Recognition of a zinc-finger protein by a nanobody

The target was a zinc-finger domain-containing protein from Eubacteriales, possibly a single domain of it: MGKTFCRRCLMDEVLGEAEYVHMKEYISAIDDYIKTSEEEYEKRLSICKECDSLINGMCKLCGCFVEIRAAVKTNYCPNKNKYW

The starting binder was a nanobody: QVQLQESGGGLVQPGGSLRLSCAASGLPFIFLAMGWFRQAPGKEREFVAMIAASGDVTDYADSVKGRFTISRDNGKNTVYLQMDSLKPEDTAVYYCAAGIDNGGDPRSEKAYGSWGQGTQVTVSS

Backbone model:
């Protein structure tokens, strides 16, 4: 019985273990000058986990994984209301 | 690290159609934003189209909107550009581009870390 829709899932719940580790390493290696601080990153992700646009770890408005988008400090929420 | 191979270019008459393909390898395709850019002789390379990692979000240059369609097949790790109603102004080398979909500006070349070698499209009578 597989899930075809998960509103509160992030990458660790939708990806295979190897894919997840690869992307966590990518995020960890983002240049400090452009990487979101830990505090802001956790804040952004807590907002995305409650957002109706989150589907299977991706925001349906931008089409990318929220854990990756939120990690770049100059990014902002793609929603018109700019929740972050 | 991502390898990209374009195909489908050629010579076509005005009003004709072509479909470009670009096969990707080296990273899981589900993380990649895919884009098409083109460069006409003597001009800067310009954005044509993009498709986000999810496949549900696309964008097009105004000059091709309504005529070109980008799509992706995650089962084949391939992105496509269907080009209809071709004009002489569409003559260019077309480049496939890929990058981790991190929410950067997908119209900018800087969003894409990997590039194909290009395929020639010539629209001429």
């Amino acid at each position: 019985m597989g899930k075809t829709f998960c509103r509160r899932c992030l990458m660790d719940e939708v990806l295979g273990e190897a894919e997840y580790v690869h992307m966590k390493e990518y995020i960890s290696a983002i240049d400090d000058y452009i990487k979101t601080s830990e505090e802001e990153y956790e804040k952004r992700l807590s907002i995305c986990k409650e957002c109706d646009s989150l589907i299977n770890g991706m925001c349906k408005l931008c089409g990318c994984f929220v854990e990756i988008r939120a990690a770049v400090k100059t990014n902002y929420c793609p929603n018109k209301n700019k929740y972050w | 690290q991502v390898q990209l191979q374009e195909s489908g270019g050629g010579l076509v008459q005005p009003g004709g159609s072509l479909r470009l393909s670009c096969a990707a390898s080296g990273l899981p395709f589900i993380f990649l934003a895919m884009g098409w850019f083109r460069q006409a002789p003597g001009k800067e390379r310009e954005f044509v189209a993009m498709i986000a990692a999810s496949g549900d979000v696309t964008d097009y240059a105004d000059s091709v909107k309504g005529r070109f369609t980008i799509s992706r097949d995650n089962g084949k790790n391939t992105v496509y550009l269907q080009m209809d109603s071709l004009k002489p102004e569409d003559t260019a080398v077309y480049y496939c581009a890929a990058g981790i979909d991190n929410g950067g500006d997908p119209r900018s070349e800087k969003a894409y870390g990997s590039w194909g070698q290009g395929t020639q499209v010539t629209v001429s009578s």

The site combined helices and loops. The binder's CDR1 lay against target Leu15, Glu19, His22, Met23 and Phe65, its CDR2 against Met58, Cys62 and Gly63, and its CDR3 against Met23, Tyr26, Cys64, Val72 and Asn75. Numbering is sequential along each chain rather than by antibody convention. All structures and effects here came from a prediction model, and real binding may differ.

Each mutant was made from the best design so far, called the reference, and compared with it. The first, I100L, altered a CDR3 isoleucine that packed against target Met23 and Tyr26. It ranked far lower, and the model could not place it reliably. Leucine has the same volume but branches farther from the backbone, so shape probably mattered more than hydrophobicity alone.

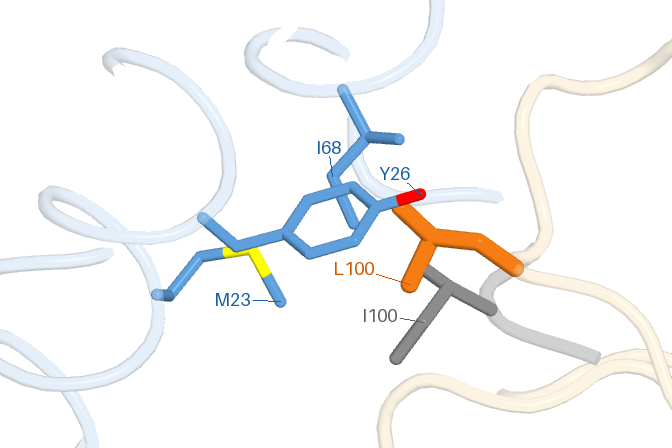
I100L, with the old side chain gray, the new one orange, and target Met23, Tyr26 and Ile68 blue. The close-ups each come from a single predicted structure, whose polar contacts are dashed; the text goes by what most predictions agree on, which may be fewer bonds.

F31I, S54Y, G103Q and G104N came together. Binder Phe31 had rested on target Leu15, Glu19, Met23 and Phe65, and Ser54 on Met58 and Gly63. Gly103 had grazed Cys64, Arg69 and Asn75, while Gly104 had no lasting partner. The mutant was expected to be a much weaker binder. Its position was uncertain, and no single substitution could be blamed.

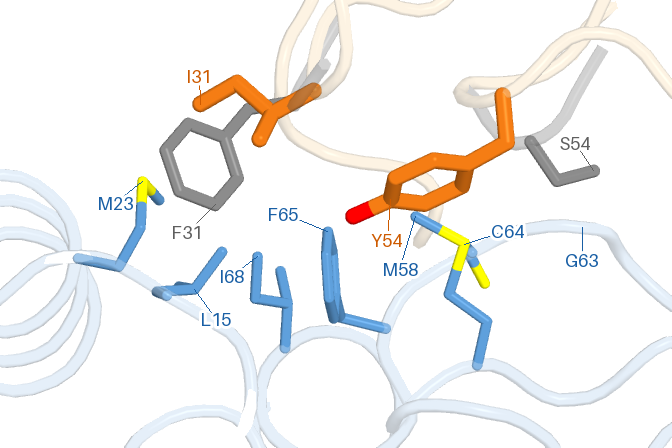
F31I and S54Y with target Leu15, Met23, Met58, Gly63 and Phe65.

G103A added only a methyl group where CDR3 brushed target Cys64, Arg69 and Asn75. By the model, binding became far less likely. No dependable complex emerged, perhaps because the loop benefited from backbone angles that glycine adopts most easily.

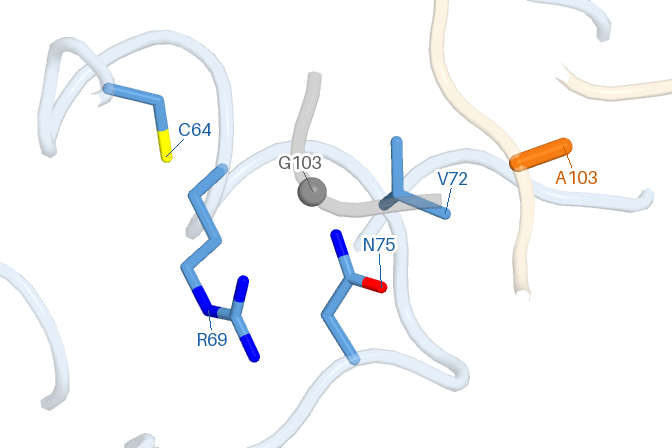
G103A with target Cys64, Arg69, Val72 and Asn75.

A52M, A53Y, V57F and N102W enlarged residues in CDR2 and CDR3. Binder Ala52 and Ala53 had met target Gly63, Val57 had touched Cys62, and Asn102 had packed on Val72 and hydrogen-bonded to Tyr26 and Asn75. This mutant ranked much lower and had no settled orientation. The combined bulk may have kept the surfaces apart.

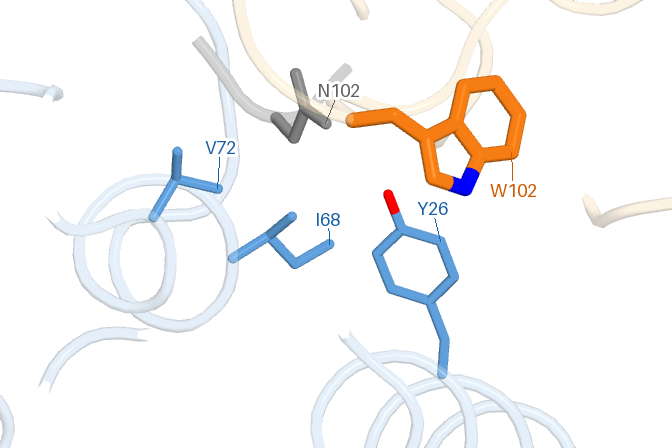
N102W with target Tyr26, Ile68 and Val72.

S54L replaced a CDR2 serine that lay against target Met58 and Gly63, its backbone hydrogen-bonded to that of Gly63. A much weaker binder was predicted, with no clear placement. Where two backbones approach so closely, there may be little room for a larger side chain.

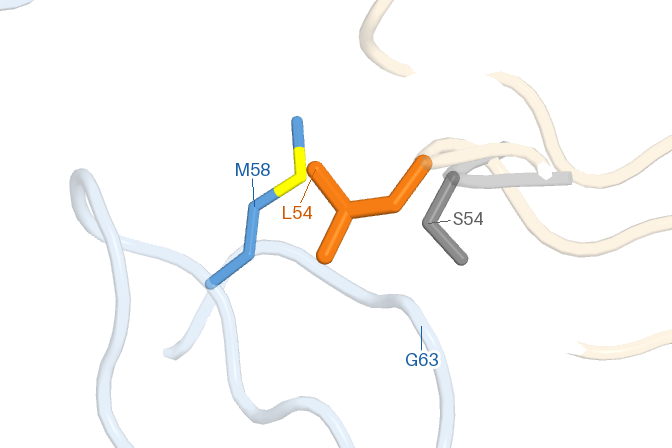
S54L with target Met58 and Gly63.

In CDR1, P28H changed a proline that only skimmed target Glu19. The mutant ranked lower. The histidine packed on target Tyr26, and binder Phe31 traded Glu19 for His22 and Ile68, while Ala53 reached Phe65. However, binder Ile100 left Met23 and Asn102 lost its bond to Tyr26, suggesting a shift that cost more than it gained.

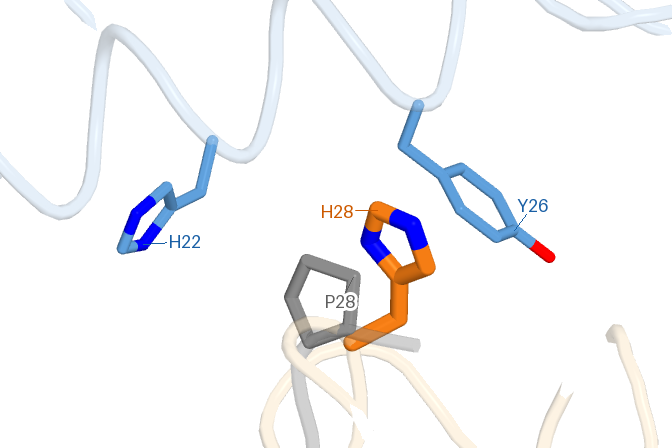
P28H with target His22 and Tyr26.

D101E lengthened the CDR3 aspartate resting on target Cys64, and G104A added a methyl group at a position with no regular contact. The model judged the pair far less likely to bind and gave no trustworthy structure for the complex. Either the longer acid or a stiffer loop could have been responsible.

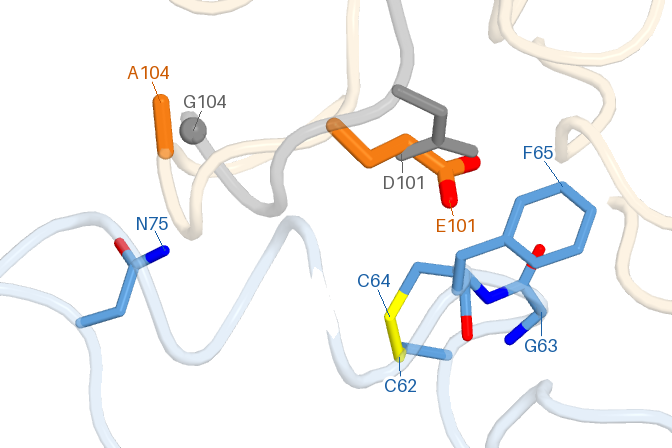
D101E and G104A with target Cys62, Gly63, Cys64, Phe65 and Asn75.

G103D put an acid in place of the binder glycine near target Cys64, Arg69 and Asn75. The ranking fell sharply. A salt bridge to Arg69 was conceivable, but the binder found no consistent position. As with alanine, losing glycine's flexibility was a plausible cause.

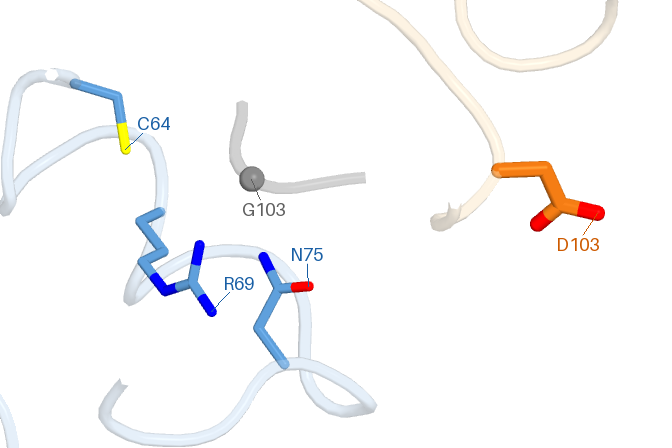
G103D with target Cys64, Arg69 and Asn75.

P28F, S54N, D101G and G104N spanned all three binder loops. Pro28 had grazed target Glu19, Ser54 had met Met58 and Gly63, Asp101 had touched Cys64, and Gly104 had been free. Expected binding was much weaker. With no reliable geometry to inspect, the effects could not be separated.

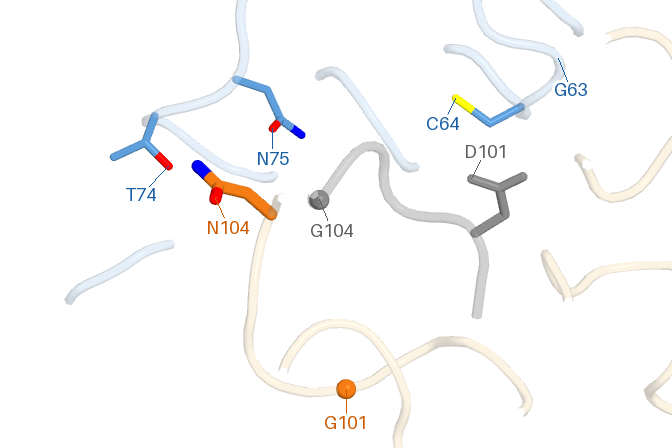
G104N and D101G with target Gly63, Cys64, Thr74 and Asn75.

D101T and G103A changed the binder aspartate on target Cys64 and the glycine beside Cys64, Arg69 and Asn75. This mutant ranked lower. The threonine hydrogen-bonded to target Tyr26 and packed on it and Ile68, while the alanine brushed Val72 and Asn75. Binder Asn102 lost its bonds to Tyr26 and Asn75. Since the loss was milder than with G103A alone, threonine apparently compensated in part.

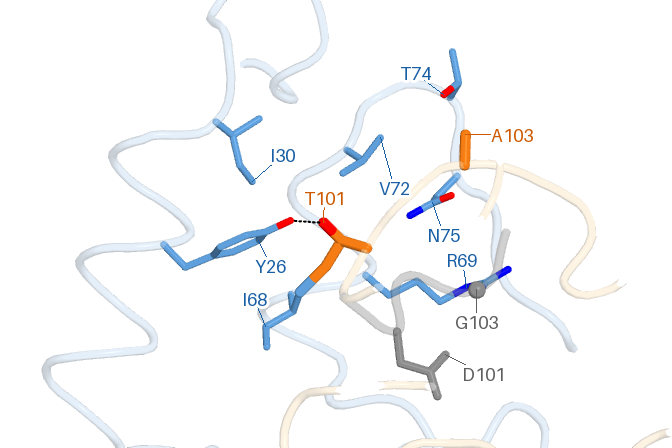
D101T and G103A with target Tyr26, Ile68, Val72 and Asn75.

P28A and N102G trimmed the binder proline near target Glu19 and the asparagine that engaged Tyr26, Val72 and Asn75. The result was far less likely to bind, by the model, and could not be positioned with confidence. Removing the amide that bonded to Tyr26 may have contributed, as may the loosening of both loops.

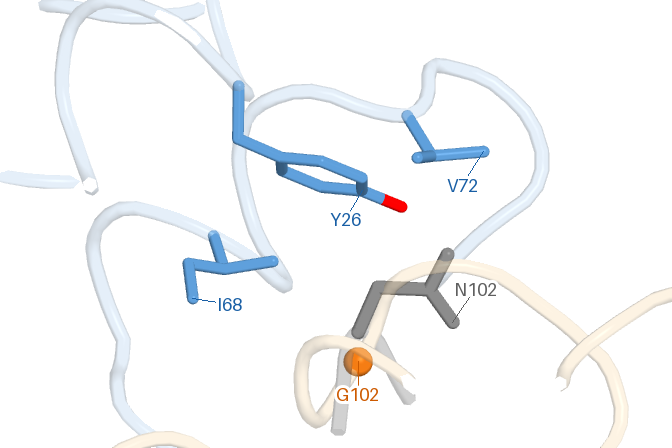
N102G with target Tyr26, Ile68 and Val72.

L27D exchanged a CDR1 leucine lying on target His22 for aspartate. It was expected to be a stronger binder and became the reference. The aspartate only brushed His22, so the contacts did not explain the gain, although the leucine's packing was evidently dispensable.

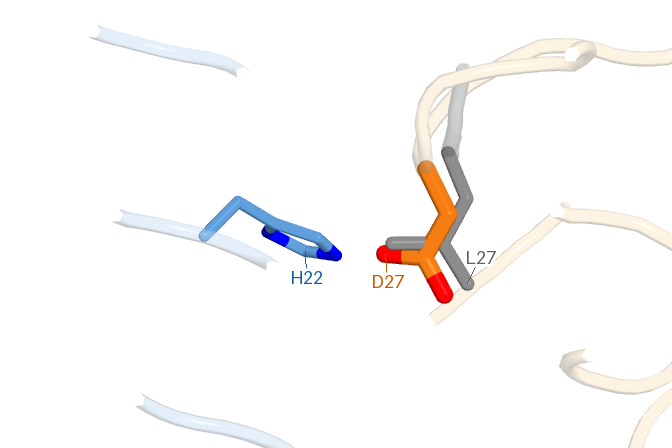
L27D with target His22.

P28A was next paired with N102T. In the new reference, binder Pro28 packed on target His22, and Asn102 bonded to Tyr26 and, through its backbone, to Asn75. The mutant ranked far lower. The alanine moved onto Tyr26 and binder Ala53 gained Phe65, but the threonine held no lasting contact and Ile100 left Met23. The lost CDR3 contacts were a likely cause, though neither substitution was tested alone.

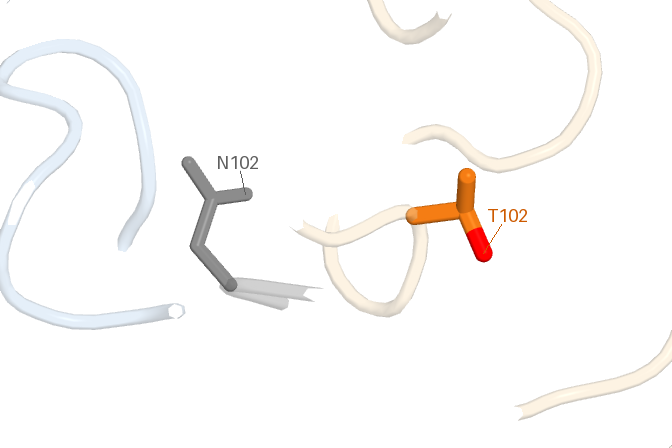
N102T, with no target residue near enough to be drawn.

D27E, A52S, S54D and G103N were combined. Binder Asp27 had skimmed target His22, Ala52 had touched Gly63, Ser54 had met Met58 and Gly63, and Gly103 had grazed Cys64, Arg69 and Asn75. The model predicted much weaker binding and no definite arrangement. This agreed with earlier losses at positions 54 and 103 without isolating either.

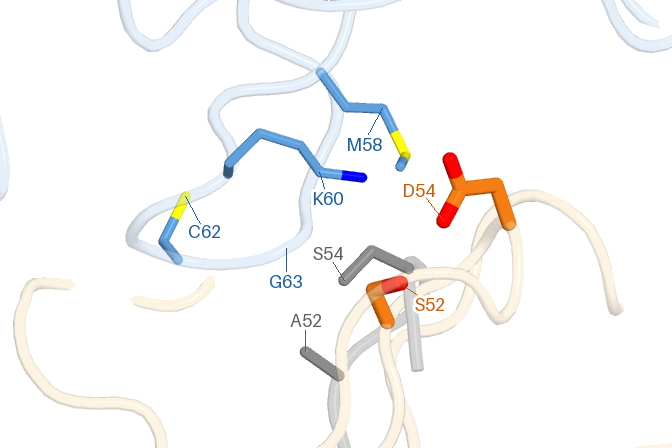
S54D and A52S with target Met58, Lys60, Cys62 and Gly63.

A53V and G103Q altered the binder alanine whose backbone bonded to target Gly63 and the glycine near Cys64, Arg69 and Asn75. They ranked well below the reference, by a large margin. Valine kept the bond and added packing on target Phe65, glutamine merely brushed Val72 and Asn75, and binder Ile100 lost Met23. Replacing Gly103 was again a reasonable suspect.

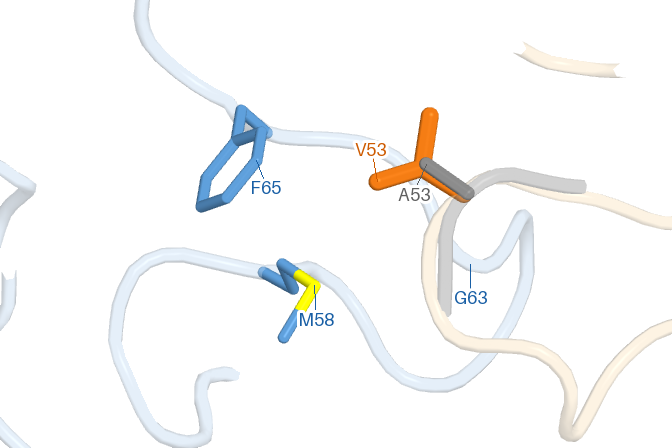
A53V with target Met58, Gly63 and Phe65.

F31L shrank the CDR1 ring that covered target Leu15, Glu19, His22, Met23 and Phe65, while G113E changed a CDR3 glycine with no regular partner. The mutant was more likely to bind, by the model, and took over as the reference. Leucine retained His22, Met23 and Phe65, and glutamate just reached Tyr26. Binder Asn102 now packed on Tyr26, while Ile100 left Met23. A smaller hydrophobic group may have seated better, but the glutamate could equally have helped.

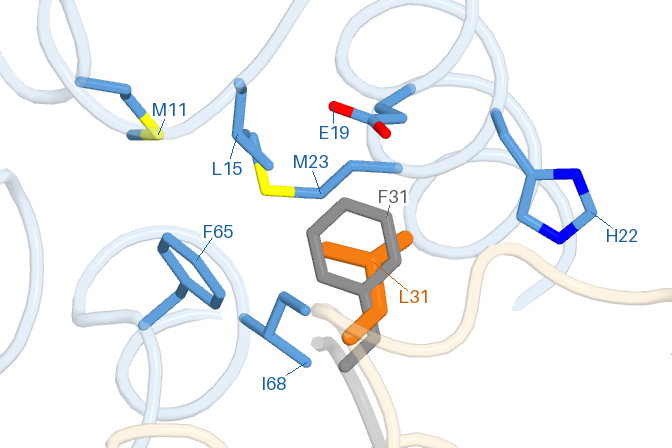
F31L with target Leu15, Glu19, His22, Met23 and Phe65.

D27F, I100P, N102Y and G104N were then introduced. In this reference, binder Asp27 bonded to and packed on target His22, Ile100 lay on Tyr26 and Ile68, Asn102 bonded to Tyr26 and Asn75, and Gly104 was unengaged. The mutant ranked higher and was kept. Phenylalanine packed on target Tyr26, and proline preserved the isoleucine's contacts. Tyrosine lay across Cys62 and Cys64, bonding to the Cys62 backbone. The new asparagine bonded to Arg69 and the backbones of Thr74 and Tyr76, and packed on Tyr76.

Nearby, binder Asp101 left target Cys64 to bond with Asn75, the Gly103 backbone bonded to Arg69, and Glu113 bonded to Tyr26. Proline may have shaped CDR3 for this polar network. The credit belonged to the set, since G104N had also appeared in mutants that ranked far lower.

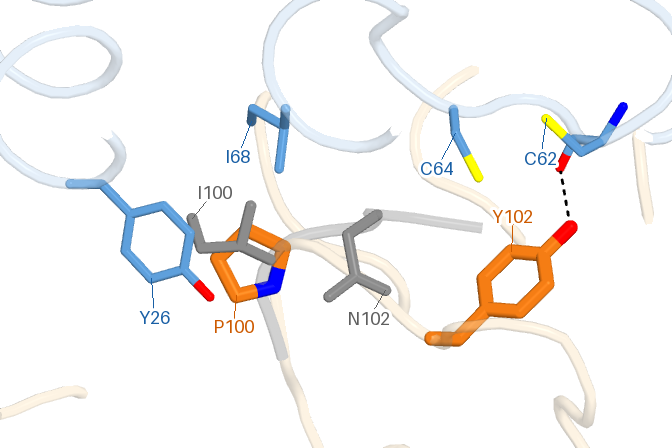
N102Y and I100P with target Tyr26, Cys62, Cys64 and Ile68.

That mutant was the best overall. Carrying L27F, F31L, I100P, N102Y, G104N and G113E, it ranked far above the start and had a confidently predicted interface. Its sequence was: QVQLQESGGGLVQPGGSLRLSCAASGFPFILLAMGWFRQAPGKEREFVAMIAASGDVTDYADSVKGRFTISRDNGKNTVYLQMDSLKPEDTAVYYCAAGPDYGNDPRSEKAYESWGQGTQVTVSS

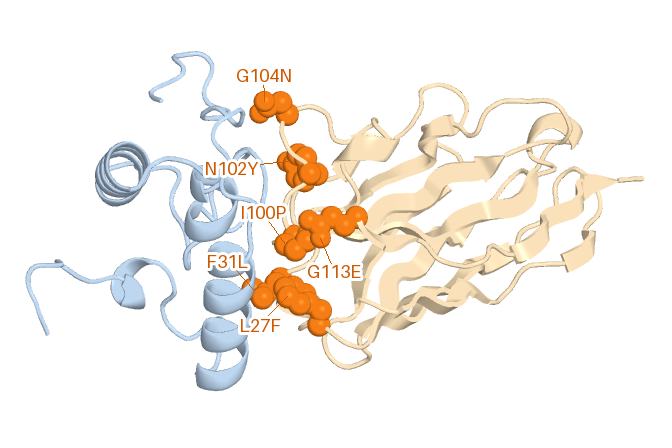
The final complex, with the target pale blue, the binder pale orange and side chains that differ from the start as orange spheres.

The predictions favored hydrophobic cover for the target's helical face and adjoining loops: binder Pro28 on Glu19 and His22, Ile30 and Leu31 around Val14, Leu15, Met23 and Phe65, and Phe27 and Pro100 around Tyr26 and Ile68. At target Gly63, they favored small residues at binder positions 52 to 54, allowing backbone to bond with backbone. In CDR3, the preferred combination set Tyr102 on target Cys62 and Cys64, with polar Asp101, Asn104 and Glu113 bonding to Asn75, Arg69 and Tyr26 respectively. The model disfavored leucine at binder position 100, and every mutant that replaced Pro28, Ser54 or Gly103 ranked lower, although Gly103 had at first seemed to touch very little.